Residue swaps in a minibinder against an AMP-binding enzyme C-terminal domain

The target is an AMP-binding enzyme C-terminal domain-containing protein from Eubacteriales.

Target sequence: MSIDSTEIHSEVRELEEIISLIQGVSDVVVISVHQSSGDSLLRAFVETEENNGLNAQSIINYCLRKSTRKCAPVSVTFGKIPRTPSGKVARQVLLEQFAVS

Starting minibinder: SMLRVKRKIARFLKRFPKFRKMFIEEYKIRLKENGGNEDDATWDIYMLMLRTIKPLKKAGLAQ

A model of the two together, with the target as the first chain:
């Protein structure tokens, strides 16, 4: 049994915690995207408070500095994170909303 | 491990008991939706806690 998905969950969780604790971040979701090569890439979607001054590269650099495996998302996209009333991420809405952009 | 995360959740709910019922119900919902994976449900609740505590800090109700 291959456990690559378990390692991805650990990296996703670590990055979500790291990013969520940045001042000015109000919400975050990190998604693993499978490549045809079999590798996985991590994309972060970040909701920020107004007038905070955060940018994608600074978040990526911070993740590289703070993470235990020197991992970071390959992209950081800012916007409102669509969640169901139960708080679960509406993944299809998220992907459609940001794939057009 | 999840023990660290569970401790942080427990401390939050002890300090802000008004959220206890909501968090218990959300945990049950997540557990049902994910087929009984307690670690995933616990993580979801931890992230909910982090989202919940920020407005409280901004209002001066939490550290």
């Amino acid at each position: 049994m291959s456990i690559d998905s378990t390692e991805i969950h650990s990296e996703v969780r670590e990055l979500e915690e790291i990013i969520s604790l940045i001042q000015g971040v109000s919400d975050v979701v990190v998604i693993s995207v499978h490549q045809s090569s079999g590798d996985s890439l991590l994309r972060a979607f970040v909701e920020t408070e107004e007038n905070n001054g955060l940018n994608a590269q600074s978040i990526i650099n911070y993740c590289l500095r703070k993470s235990t495996r020197k991992c970071a998302p390959v992209s950081v996209t800012f916007g409102k994170i669509p969640r169901t009333p139960s708080g679960k991420v509406a993944r299809q809405v998220l992907l459609e909303q940001f794939a057009v952009s | 491990s999840m023990l660290r995360v569970k401790r942080k959740i427990a401390r939050f709910l002890k300090r802000f008991p008004k959220f206890r019922k909501m968090f218990i119900e959300e945990y049950k919902i997540r557990l049902k939706e994910n087929g009984g994976n307690e670690d995933d449900a616990t993580w979801d609740i931890y992230m909910l806690m982090l989202r919940t505590i920020k407005p409280l800090k901004k209002a001066g109700l939490a550290q």

All structures and binding outcomes here come from computational prediction, and none has been measured experimentally.

The first candidate swaps E to K at binder position 26, in helix 2, where the glutamate rests against target S86. The reference, meaning the best design so far, is at this point the starting sequence. The swap is predicted to diminish binding sharply, and the candidate is not carried forward. No reliable bound arrangement emerges, so there are no new contacts to inspect. Reversing the charge may disturb the binder's approach to the S86 loop, at least in this sequence.

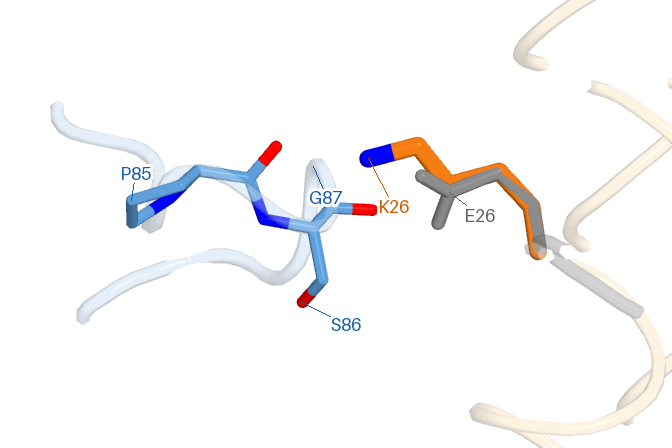
E to K at binder position 26, laid onto the reference's pose near target P85, S86 and G87, with the old side chain gray, the new one orange and target residues blue. In every panel, a dashed line is a polar contact in that particular model; the description keeps to bonds found in a majority of the models.

Two swaps in helix 3 come next, M to H at position 47 and K to F at position 54. M47 lies against target E16, while K54 hydrogen bonds to the backbone of target S20, I22 and V25 and leans on V25. Predicted affinity decreases steeply, and the reference stays. The candidate cannot be placed on the target with confidence. Phenylalanine cannot donate the lysine's hydrogen bonds, and histidine is shorter and more polar than methionine, so either could be responsible.

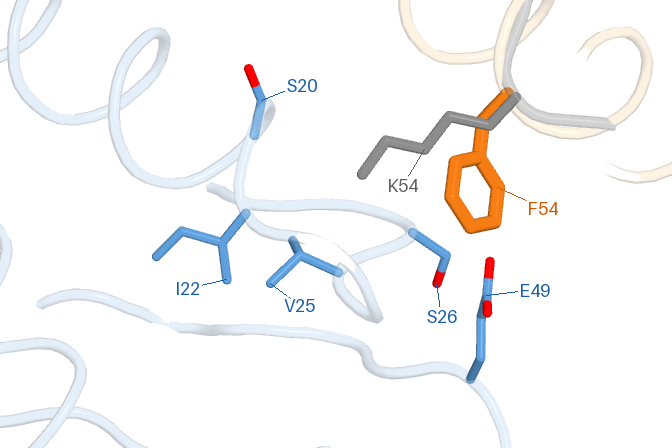
K to F at binder position 54, laid onto the reference's pose beside target S20, I22, V25, S26 and E49.

At position 51 in helix 3, R goes to E. The arginine packs against target D27 and R83, close to the like charge of the latter. This candidate comes out far behind in the prediction and is dropped. Its placement on the target is uncertain. Although glutamate might seem a natural partner for R83, it also brings a negative charge toward D27 and gives up arginine's long packing surface, which may cost more.

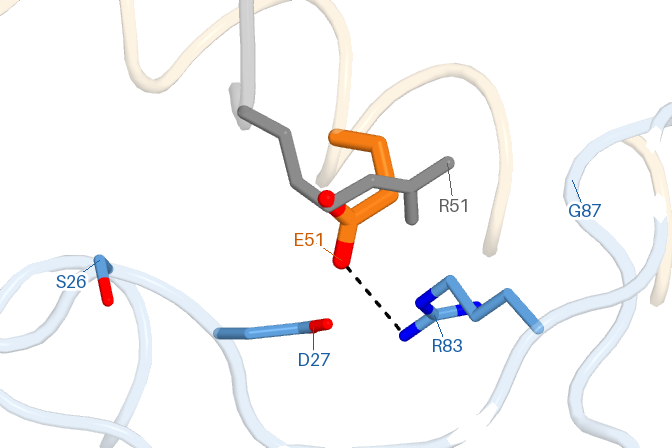
R to E at binder position 51, with target S26, D27, R83 and G87.

The next swap is M to E at position 22, a helix 2 site with no lasting contact to the target. It is predicted to strengthen binding, and the candidate becomes the reference. E22 makes no steady contact either, so the interface does not explain the gain. An effect on the binder's own helix or surface charge is possible.

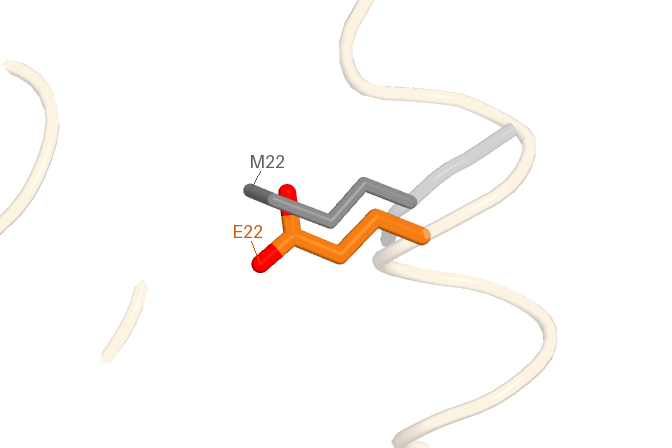
M to E at binder position 22, with no target residue near enough to draw.

With E22 in place, K goes to Y at position 54, replacing the lysine that hydrogen bonds to the backbone of target S20, I22 and V25. Predicted affinity is essentially unchanged, and K54 is kept. The tyrosine lies against target G24, V25, S26 and E49 and hydrogen bonds to E49. These contacts appear to make up for the lost ones, suggesting that a large side chain with a polar tip can serve here in more than one way.

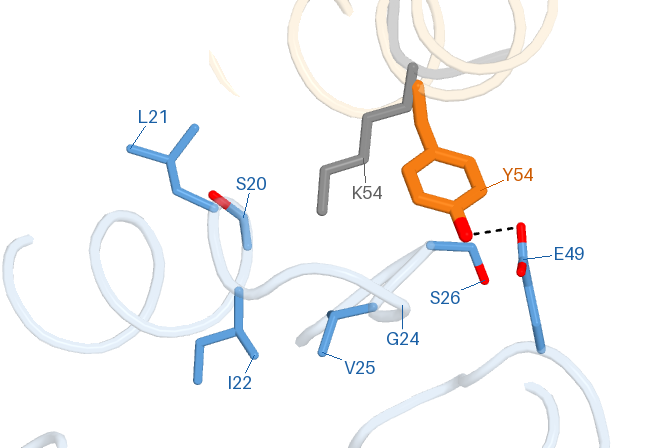
K to Y at binder position 54, with target S20, L21, I22, G24, V25, S26 and E49.

E to K at position 26, the glutamate resting on target S86, is now made in the reference that carries E22. Predicted affinity increases greatly, and this becomes the new reference. K26 itself only grazes target P85 and S86, but its neighbors settle onto that loop: binder I29 and R30 pack against S86, and E33 hydrogen bonds to S86 while giving up a salt bridge to target K88. The same swap fared very poorly with M22, so its predicted effect depends on the background. Positions 22 and 26 are about a helical turn apart, and an E22 and K26 pairing may steady helix 2.

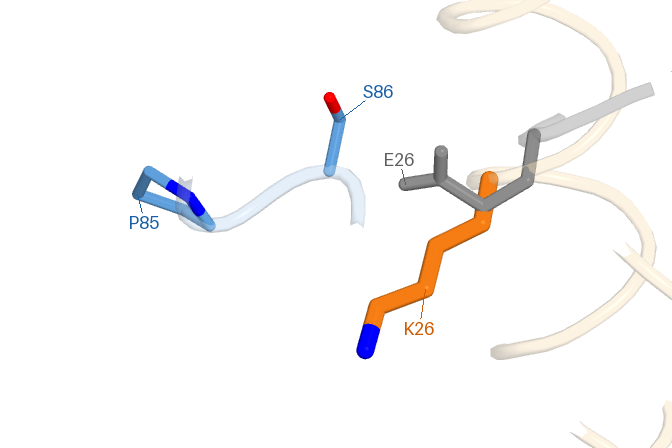
E to K at binder position 26, with target P85 and S86.

The following candidate combines R to Y at position 4, in helix 1, with R to M at position 30, in helix 2. R4 forms a salt bridge with target E17, and R30 lies along target S86 and K88. Together they are predicted to weaken binding, so both arginines stay. Y4 only brushes E17, and M30 packs against target G87. Target K88 picks up packing from binder E33, a hydrogen bond from N34 and a salt bridge from D44. These gains apparently do not repay the losses, though the two swaps cannot be separated.

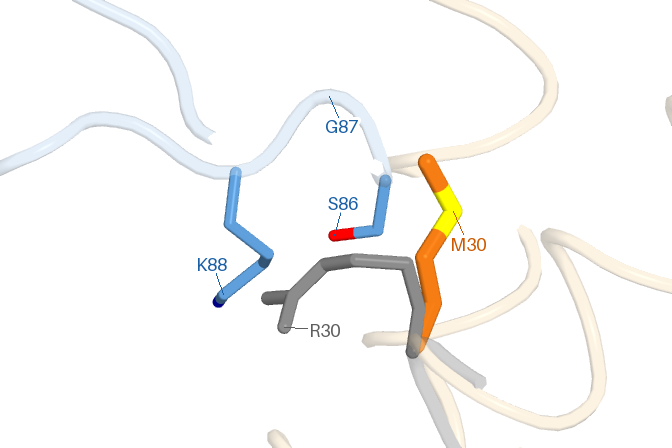
R to M at binder position 30, with target S86, G87 and K88.

Next, R goes to H at position 4 and M to R at position 47, replacing the salt bridge partner of target E17 and the methionine against target E16. The prediction puts this candidate well behind, and it is set aside. H4 has no steady hold on the target. R47 forms salt bridges with target E16 and D27 and hydrogen bonds to S20 and the V28 backbone, but it also sits near the positive R83. Repulsion there, the cost of burying a charge, or the loss of R4 may outweigh all those attractive contacts.

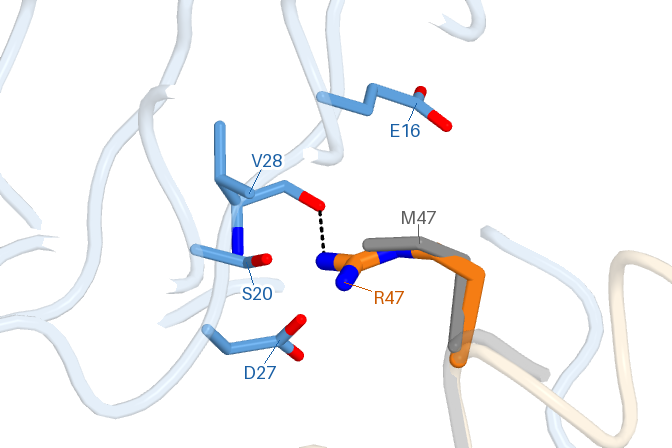
M to R at binder position 47, with target E16, S20, D27 and V28.

In helix 3, D to E at position 40 is paired with L to V at position 50. D40 makes a salt bridge with target R13, and L50 lightly touches target S20 and L21. Predicted affinity decreases by a wide margin, leaving the reference as it is. The binder shifts on the target, E40 has no steady contact, and V50 just reaches S20. Keeping the charge does not keep the salt bridge in this candidate. The longer glutamate may fit poorly, or valine, which is less suited to helices than leucine, may unsettle helix 3.

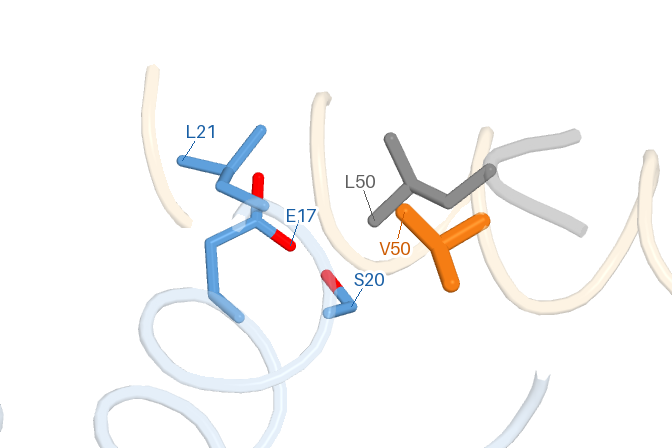
L to V at binder position 50, with target E17, S20 and L21.

Another helix 3 pair is D to S at position 39 and L to I at position 50. Both original residues touch only lightly, D39 at target R13 and L50 at target S20 and L21. The pair is predicted to diminish binding severely and is discarded. No dependable complex is modelled. Isoleucine, like valine, branches close to the backbone, so a preference for leucine would fit both results at position 50, but neither candidate isolates it.

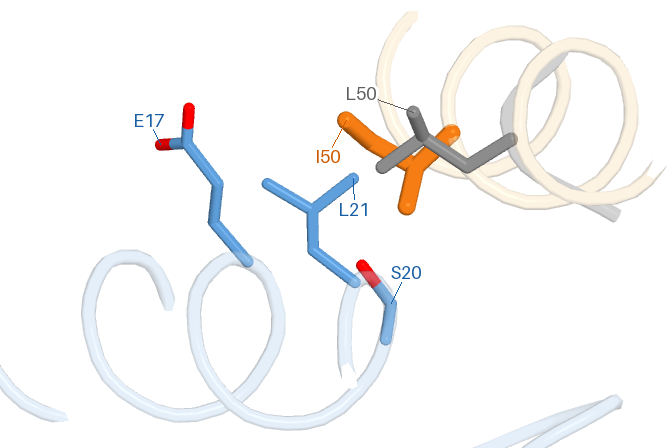
L to I at binder position 50, with target E17, S20 and L21.

G to K at position 35, in the loop after helix 2, comes with P to K at position 55, in helix 3. Neither original residue has a steady target contact. The candidate comes out ahead in the prediction, and both lysines enter the reference. Neither holds on to the target, and binder K58 loses a salt bridge with target E49, so contacts do not account for the gain. Removing a proline may regularize helix 3, or extra positive charge may suit the target's acidic residues. Credit goes to the pair.

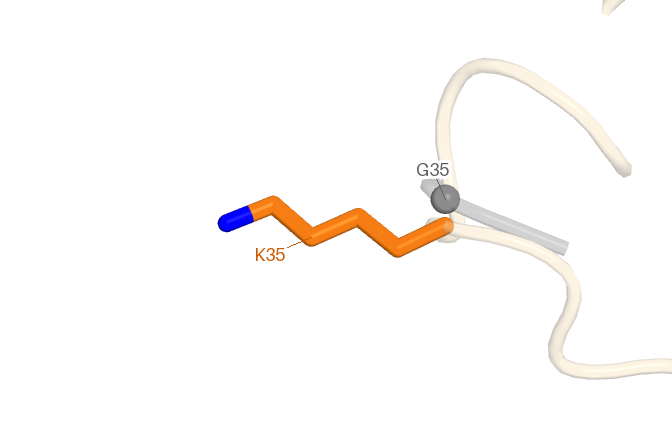
G to K at binder position 35, with no target residue within drawing range.

In helix 1, K goes to Y at position 8, where the lysine forms a salt bridge with target E17. Predicted binding holds about level, and the reference keeps K8. The tyrosine makes no steady contact. This salt bridge seems dispensable, perhaps because binder R4, W43 and Y46 also engage E17.

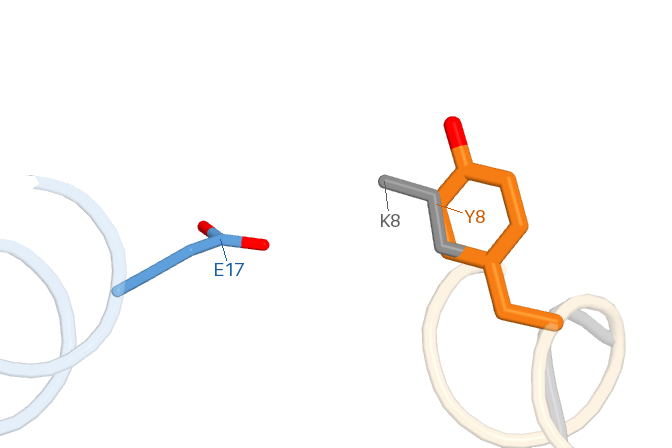
K to Y at binder position 8, with target E17.

The next candidate has E to D at position 33 and D to P at position 40. E33 hydrogen bonds to target S86, and D40 pairs with target R13. Predicted affinity decreases, and neither swap is retained. D33 only skims target K88, and P40 only skims R13. Binder K26 also loses a hydrogen bond to the target P85 backbone, and R30 comes off S86. Aspartate may be too short to hold the loop, while proline cannot form a salt bridge. Either change could explain the decline.

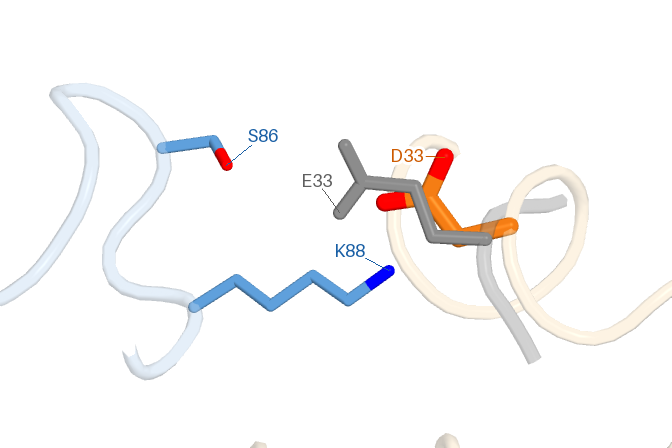
E to D at binder position 33, with target S86 and K88.

M to G at position 2, in helix 1, is tried alongside M to L at position 47. M2 rests on target R13 and M47 on target E16. This is predicted to weaken binding greatly, so both methionines remain. G2 has no steady contact, whereas L47 still packs against E16. Glycine may loosen the start of helix 1, or branched leucine may fit less well than flexible methionine. The contacts do not settle which.

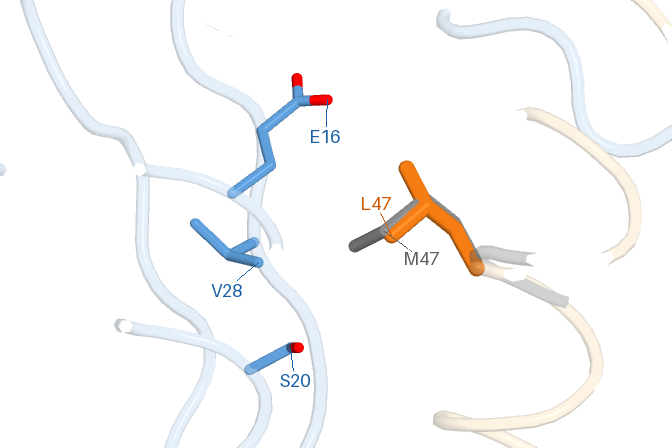
M to L at binder position 47, with target E16, S20 and V28.

N goes to S at position 37, a loop site without a steady target contact. The candidate comes out about even in the prediction, and the reference is unchanged. S37 also stays clear of the target, while binder M2 loses its packing on target R13. That this costs little suggests the M2 contact alone does not explain the previous candidate's large drop.

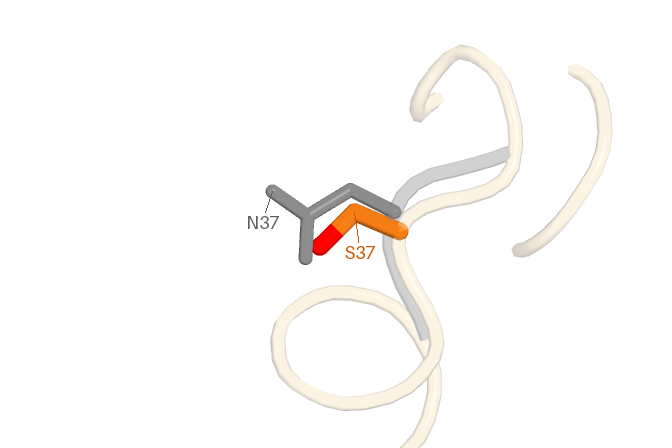
N to S at binder position 37, with no target residue close enough to show.

In helix 3, Y to N at position 46 is combined with K to Y at position 54. Y46 packs against and hydrogen bonds to target E17, and K54 grips the backbone of target S20, I22 and V25. Predicted affinity decreases drastically, and the reference stands. The binder finds no convincing position on the target. Since Y54 alone was tolerated earlier, the likelier cause is asparagine, which lacks tyrosine's reach and ring. That earlier test used a different background, however, so this remains an inference.

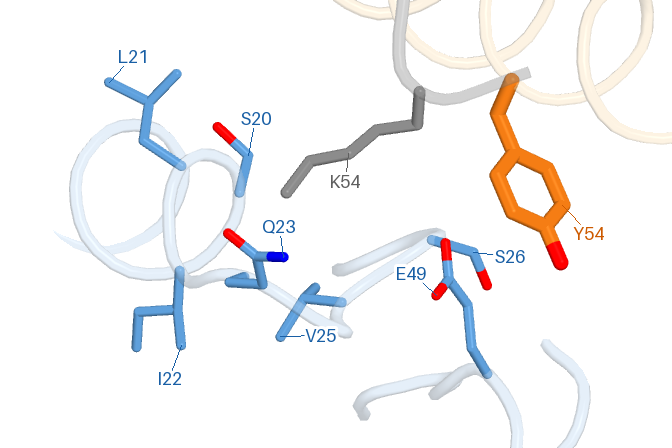
K to Y at binder position 54, with target S20, L21, I22, Q23, V25, S26 and E49.

The best design overall carries four swaps: M to E at position 22, E to K at position 26, G to K at position 35 and P to K at position 55. It is predicted to bind far more strongly than the start, with a confidently modelled interface.

Final minibinder: SMLRVKRKIARFLKRFPKFRKEFIEKYKIRLKENKGNEDDATWDIYMLMLRTIKKLKKAGLAQ

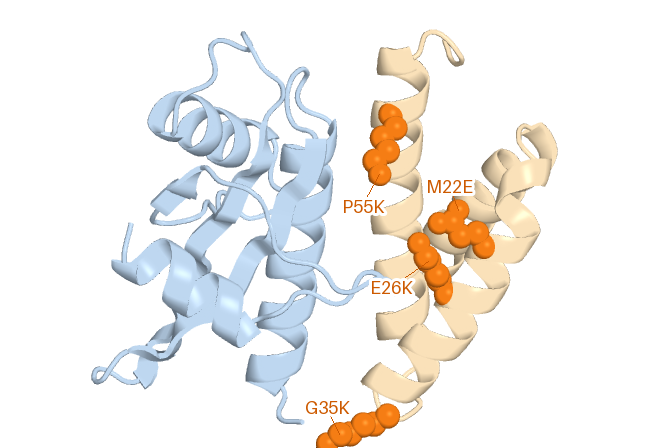
The whole final complex, with the target pale blue, the binder pale orange and the side chains that differ from the start as orange spheres.

The predictions favor a binder whose helix 3 carries the main interface. Facing the target helix, that means a short acid at position 40 for target R13, large aromatics with hydrogen bond donors in W43 and Y46 for target R13, E16 and E17, methionine at 47 against E16, and leucine at 50. W43 is never varied and the others change only in pairs, so these preferences are provisional. Farther along, they favor arginine over glutamate at 51, beside target D27 and R83, and lysine at 54 for the target backbone, with tyrosine comparable in one background. From helix 1, a positive R4 appears to suit target E17, while K8 is replaceable.

At the target's P85 to K88 loop, the predictions favor K26 together with E22, packing from I29 and R30, and the reach of E33. Away from the interface, they favor K35 and K55 as a pair. They argue against K26 with M22, an acid at 51 and probably a small side chain at 46, and they advise caution with valine or isoleucine at 50 and with any replacement at 40 or 47, even one that adds contacts.